Fitting a nanobody to a bacterial SH3 domain

A surface that mixes hydrophobic side chains with amides, charges and exposed backbone poses a double problem. A binder must cover the nonpolar patches while compensating each polar group it takes out of water. The target here, a bacterial SH3 domain from Micromonospora narathiwatensis, offers such a surface, built mostly of loops. All structures and binding effects described below come from computational prediction, not from measurement.

Target sequence: MPNLDDGYDSVLGAGSTGLALRTGPHVSCGLILRIPEGRIVGLQCYQQGDVVNQVPTWSAVNFQGNPGWVSDAYLKRGGSYDYCGDEGW

Starting nanobody: QVQLQESGGGLVQAGGSLRLSCAASERTLDTYNMGWFRQAPGREREFLAQIYSADGFTYYAESVKDRTTISRDNAKNTVYLEMNNLNADDTGIYFCAAGRGNYPTRPDLYDYWGQGTQVTVSS

Residues are numbered sequentially along each chain, not by an antibody scheme. At the start, the binder's CDR2 loop meets target residues including Q48, P56 and Y83, while CDR3 reaches Y46, V55 and the stretch from A73 to Y81. Each round makes one mutation in the parent, the best design so far.

Round 1 changes Y to L at position 59 in CDR2. Following this mutation, the target is predicted to be bound less well than by the parent. The tyrosine lies against target V51, Q54 and P56 and hydrogen bonds to the Q54 backbone, whereas the leucine variant has no reliable bound structure. Leucine is hydrophobic too, but it probably cannot replace the reach and flat face of the ring.

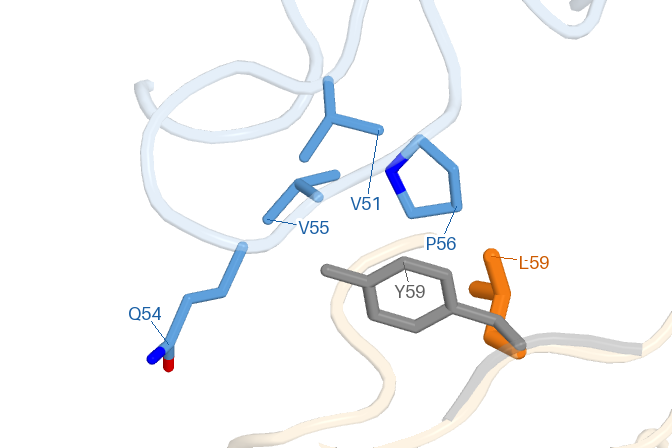
Y to L at position 59, overlaid on the parent's pose, with the old side chain in gray, the new one in orange, and target V51, Q54, V55 and P56 in blue. Dashes in these pictures mark polar contacts in a single prediction; the description keeps to bonds found in a majority of the models.

Round 2 changes S to R at position 53 in CDR2. Under this mutation, predicted binding is essentially unaffected, and the parent stays. Serine has no steady contact, while arginine rests against target Y81 and hydrogen bonds to its backbone. New contacts need not bring a net gain, perhaps because ordering a long, flexible side chain has its own cost.

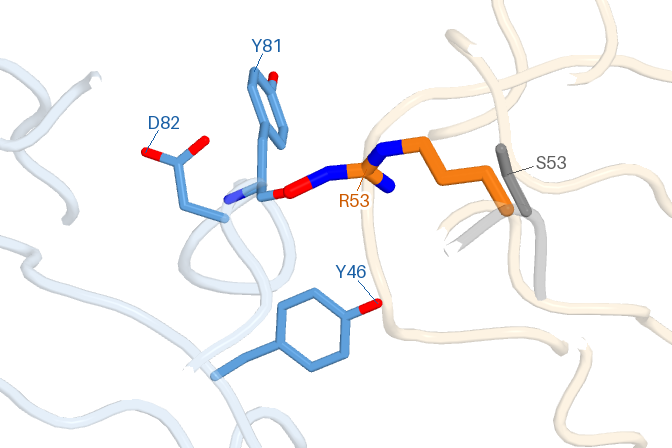
S to R at position 53, with target Y46, Y81 and D82.

Round 3 changes D to S at position 55. What this produces is weaker predicted binding. The aspartate hydrogen bonds to target Q48 and sits against target Y83; with serine, the binder cannot be placed with confidence. A carboxylate is a good acceptor for a glutamine amide, and the shorter serine may fail to span the gap.

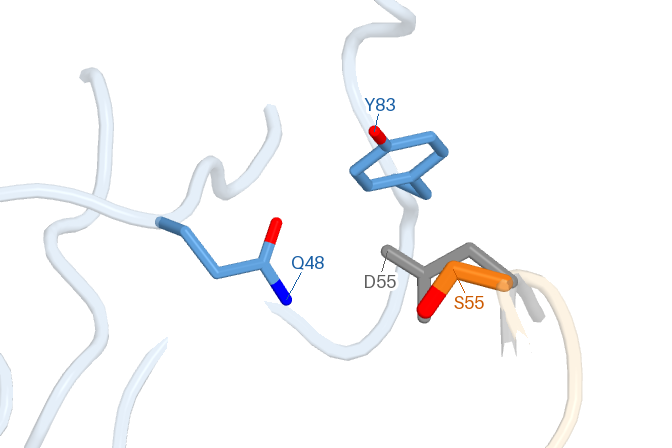
D to S at position 55, overlaid on the parent's pose, with target Q48 and Y83.

Round 4 changes P to L at position 104 in CDR3. With leucine there, the target is expected to be held less tightly. Proline fits against target V55 and P56, and no dependable pose emerges without it. Since both residues are nonpolar, the loss suggests that proline's compact shape or its restraint of the backbone matters.

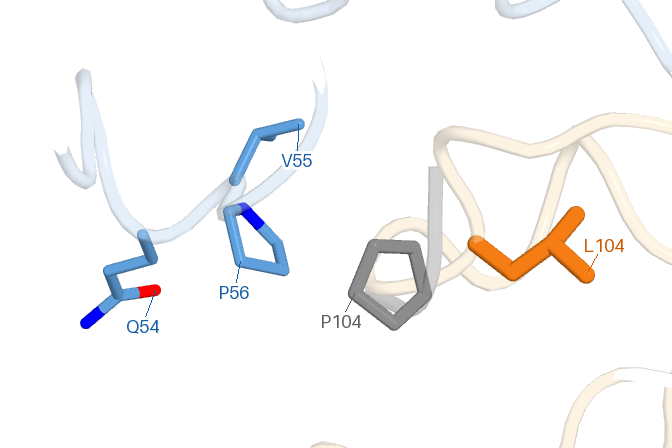
P to L at position 104, with target Q54, V55 and P56.

Round 5 changes P to R at position 104. Under this mutation, modelled binding is worse. The fit against target V55 and P56 again gives way to an uncertain pose. Charge may suit this nonpolar patch poorly, but the simplest explanation covering both replacements is the loss of the proline ring.

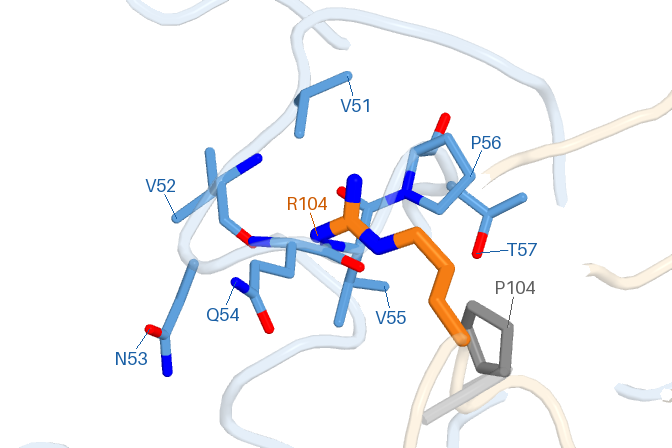
P to R at position 104, overlaid on the parent's pose, with target residues V51 through T57.

Round 6 changes R to S at position 106. The computed result is weaker binding. Arginine hydrogen bonds to the backbone of target L75 and K76, and the serine variant finds no convincing pose. Exposed backbone carbonyls are natural partners for a guanidinium group, and serine is probably too short to reach them.

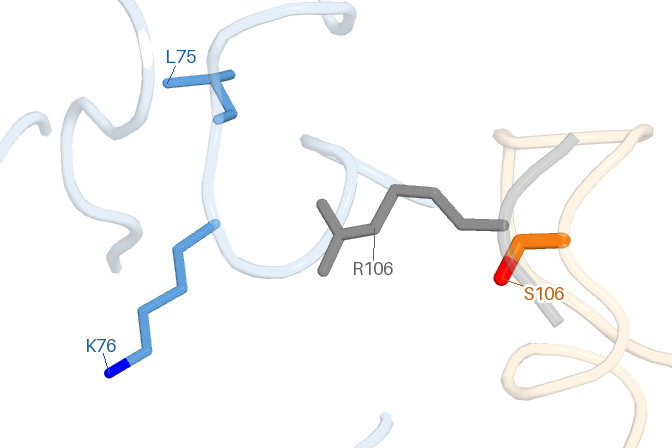
R to S at position 106, with target L75 and K76.

Round 7 changes P to L at position 107. Following this mutation, the target is predicted to be bound better, and the variant becomes the parent. Neither residue makes steady contact with the target, but contacts shift elsewhere. Binder N102 now touches and hydrogen bonds to target D72, binder Y103 gains a hydrogen bond to target N53, and binder Y59 loses its bond to the target Q54 backbone. Removing this proline may let CDR3 settle into a more suitable shape.

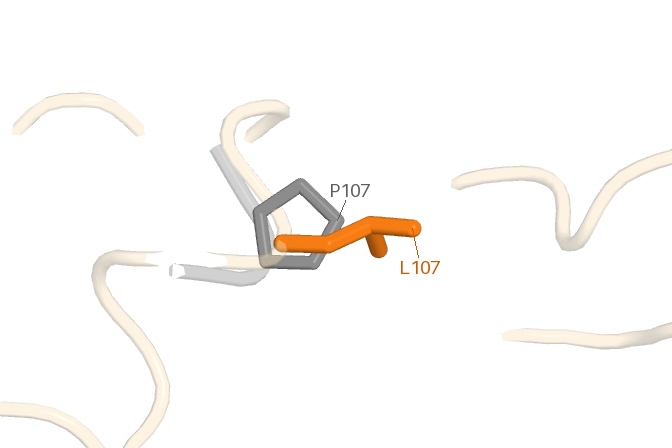
P to L at position 107, with no target residue near enough to be drawn.

Round 8 changes F to D at position 57 in CDR2. Under this mutation, predicted binding is far worse. The phenyl ring lies against target Q48 and P56, while the aspartate variant has no trustworthy placement. Aromatic faces pair well with proline rings and amides. Aspartate probably gives up that surface and adds a charge that is costly to bury.

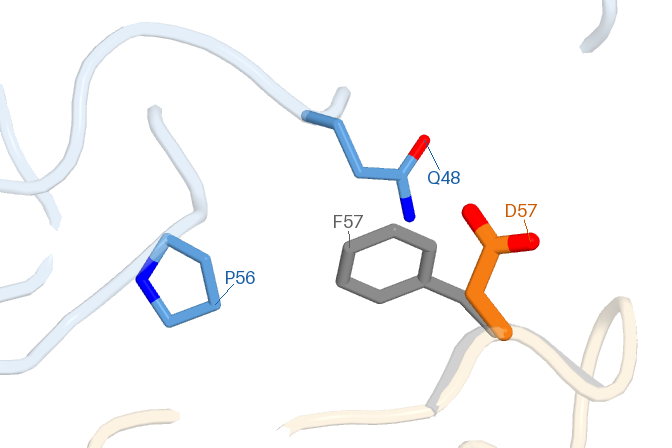
F to D at position 57, overlaid on the parent's pose, with target Q48 and P56.

Round 9 changes S to R at position 53, now in the parent carrying L107. What this produces is much tighter predicted binding, and the mutation is carried forward. Where serine has no steady partner, arginine hydrogen bonds to the backbone of target Y81. Binder N102 also gains a bond to the target G78 backbone, and binder R106 regains one to the target L75 backbone that is present in the starting design. The same mutation is neutral in round 2, so its value appears to depend on L107, possibly through the way CDR3 seats the binder.

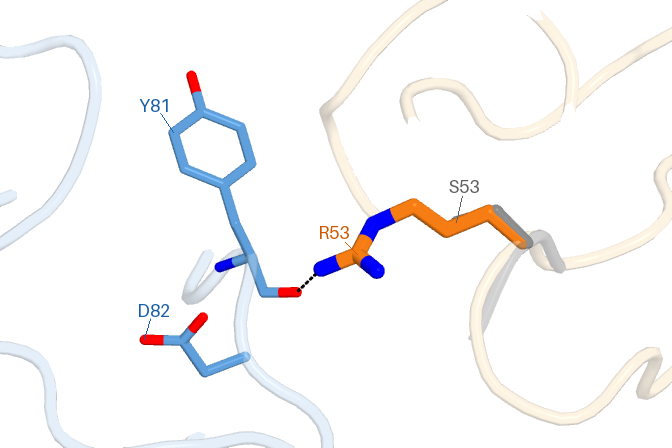
S to R at position 53, with target Y81 and D82.

Round 10 changes Y to A at position 103. Following this mutation, the target is expected to be bound better, and the variant becomes the parent. Tyrosine touches target V55 and A73, and alanine keeps only V55. The contacts alone do not explain the gain. One possibility is that the ring crowds a spot where a methyl group is enough.

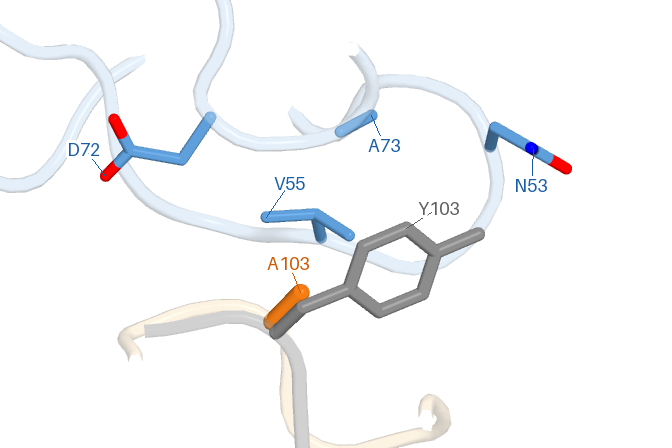
Y to A at position 103, with target N53, V55, D72 and A73.

Round 11 changes F to L at position 57. Under this mutation, computed binding is far worse. Leucine still meets target Q48 but no longer reaches target P56, and binder D55 loses its hydrogen bond to Q48. Together with round 8, this suggests that the position needs more than hydrophobicity: the broad ring seems to bridge the patch and support the polar contact beside it.

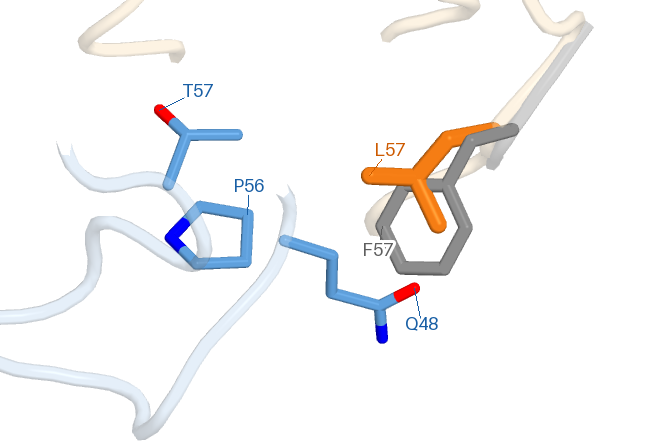
F to L at position 57, with target Q48, P56 and T57.

Round 12 changes A to D at position 103. What results is much weaker predicted binding. Alanine's contact with target V55 gives way to a complex that cannot be reliably modelled. A carboxylate here would probably face both that nonpolar valine and the like charge of nearby target D72.

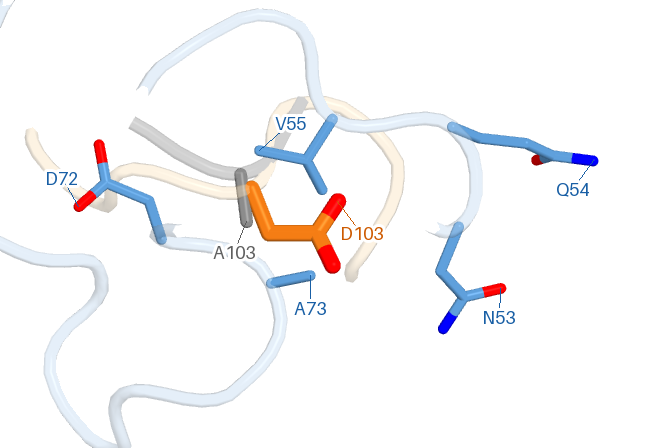
A to D at position 103, overlaid on the parent's pose, with target N53, Q54, V55, D72 and A73.

Round 13 changes G to E at position 101. Following this mutation, the target is predicted to be bound far less well. Glycine only grazes target R77 and G78, and the glutamate variant has no secure pose. Although a salt bridge to R77 might look possible, the loop may lack room for a side chain or need backbone angles that favor glycine.

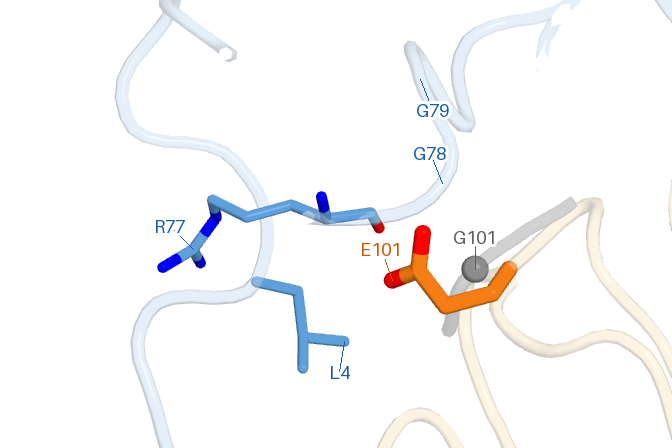
G to E at position 101, with target L4, R77, G78 and G79.

Round 14 changes N to Y at position 102. Under this mutation, modelled binding is far worse. Asparagine nestles against target Y46 and D72 and hydrogen bonds to D72 and the backbone of G78 and S80, while its own backbone also pairs with G78. With tyrosine, no reliable pose remains. A small amide can donate and accept hydrogen bonds at once, an arrangement that a bulky ring is unlikely to reproduce in the same space.

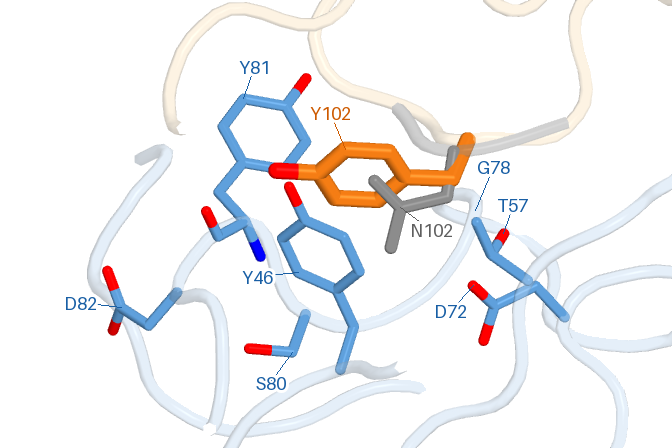
N to Y at position 102, with target residues including Y46, D72, G78 and S80.

Round 15 changes Y to H at position 32 in CDR1. What this produces is essentially unaltered predicted binding, so the parent is retained. Neither ring holds a steady contact with the target, which probably explains why the exchange matters little.

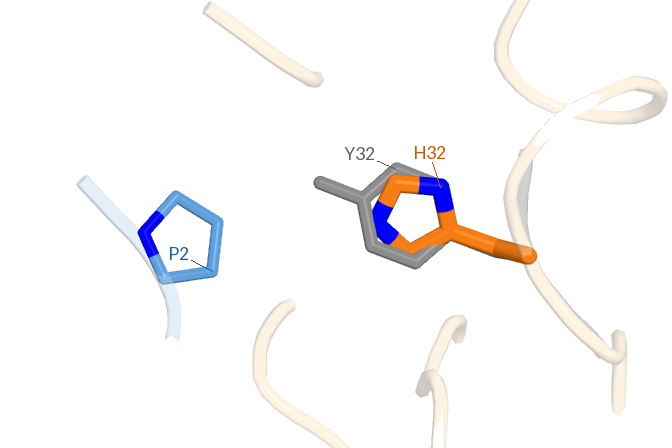
Y to H at position 32, with target P2.

Round 16 changes Y to R at position 32. Following this mutation, the target is expected to be bound about as well as by the parent, and tyrosine stays. Arginine, despite its length and charge, also finds no lasting partner. This side chain seems to lie outside the working interface.

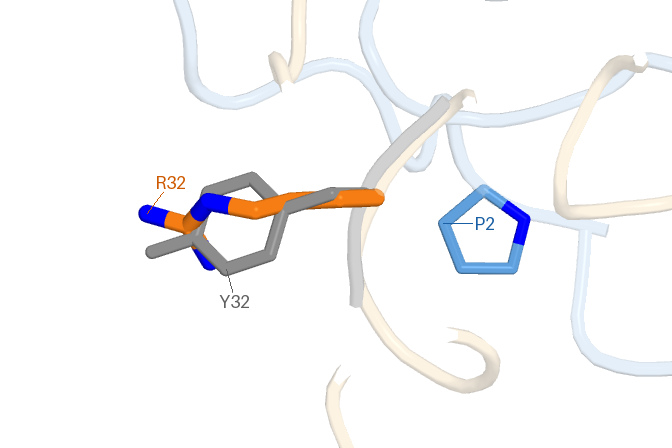
Y to R at position 32, with target P2.

Round 17 changes T to K at position 31. Under this mutation, computed binding is about the same, and the parent is kept. Both residues hydrogen bond to target Y81 through their own backbone, so the identity of the side chain presumably counts for little.

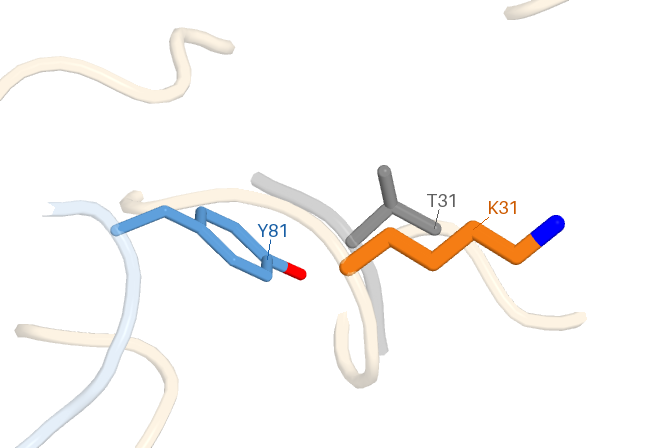
T to K at position 31, with target Y81.

The best design is the one from round 10, which combines S to R at position 53, Y to A at position 103 and P to L at position 107. It is predicted to bind far better than the starting nanobody, and its interface is modelled with confidence.

Final nanobody: QVQLQESGGGLVQAGGSLRLSCAASERTLDTYNMGWFRQAPGREREFLAQIYRADGFTYYAESVKDRTTISRDNAKNTVYLEMNNLNADDTGIYFCAAGRGNAPTRLDLYDYWGQGTQVTVSS

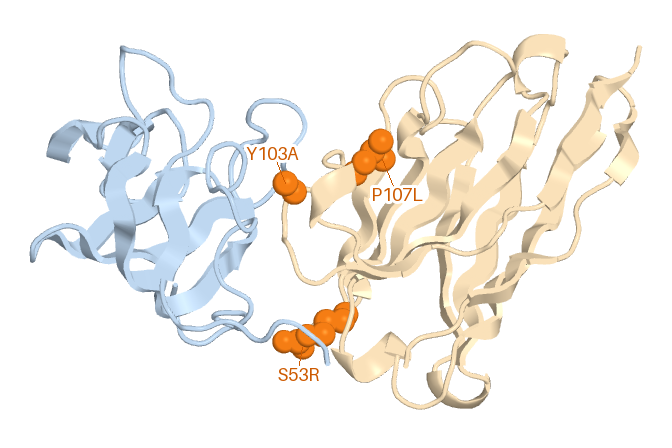
The whole final complex, with the target in pale blue, the binder in pale orange and the side chains that differ from the start as orange spheres.

For this target, the predictions favor rings around the patch centered on target P56: binder Y52, F57 and Y59 from CDR2, and P104 from CDR3. Leucine is a poor substitute at positions 57, 59 and 104, while the role of Y52 rests on its contacts alone. They also favor polar side chains of the right reach, with binder D55 meeting target Q48 and Y83, and binder R53 and R106 extending to the target's backbone. Binder N102 supplies a compact amide among target D72, G78 and S80.

Around that asparagine, the predictions prefer small, uncharged neighbors, glycine at 101 and alanine at 103. Farther along, they prefer leucine to proline at 107, and R53 helps only in that background. The changes to avoid are acidic residues at 57, 101 and 103, a bulky ring at 102, and shortening 55 or 106 to serine. Binder positions 31 and 32 tolerate the replacements tried but offer no predicted gain.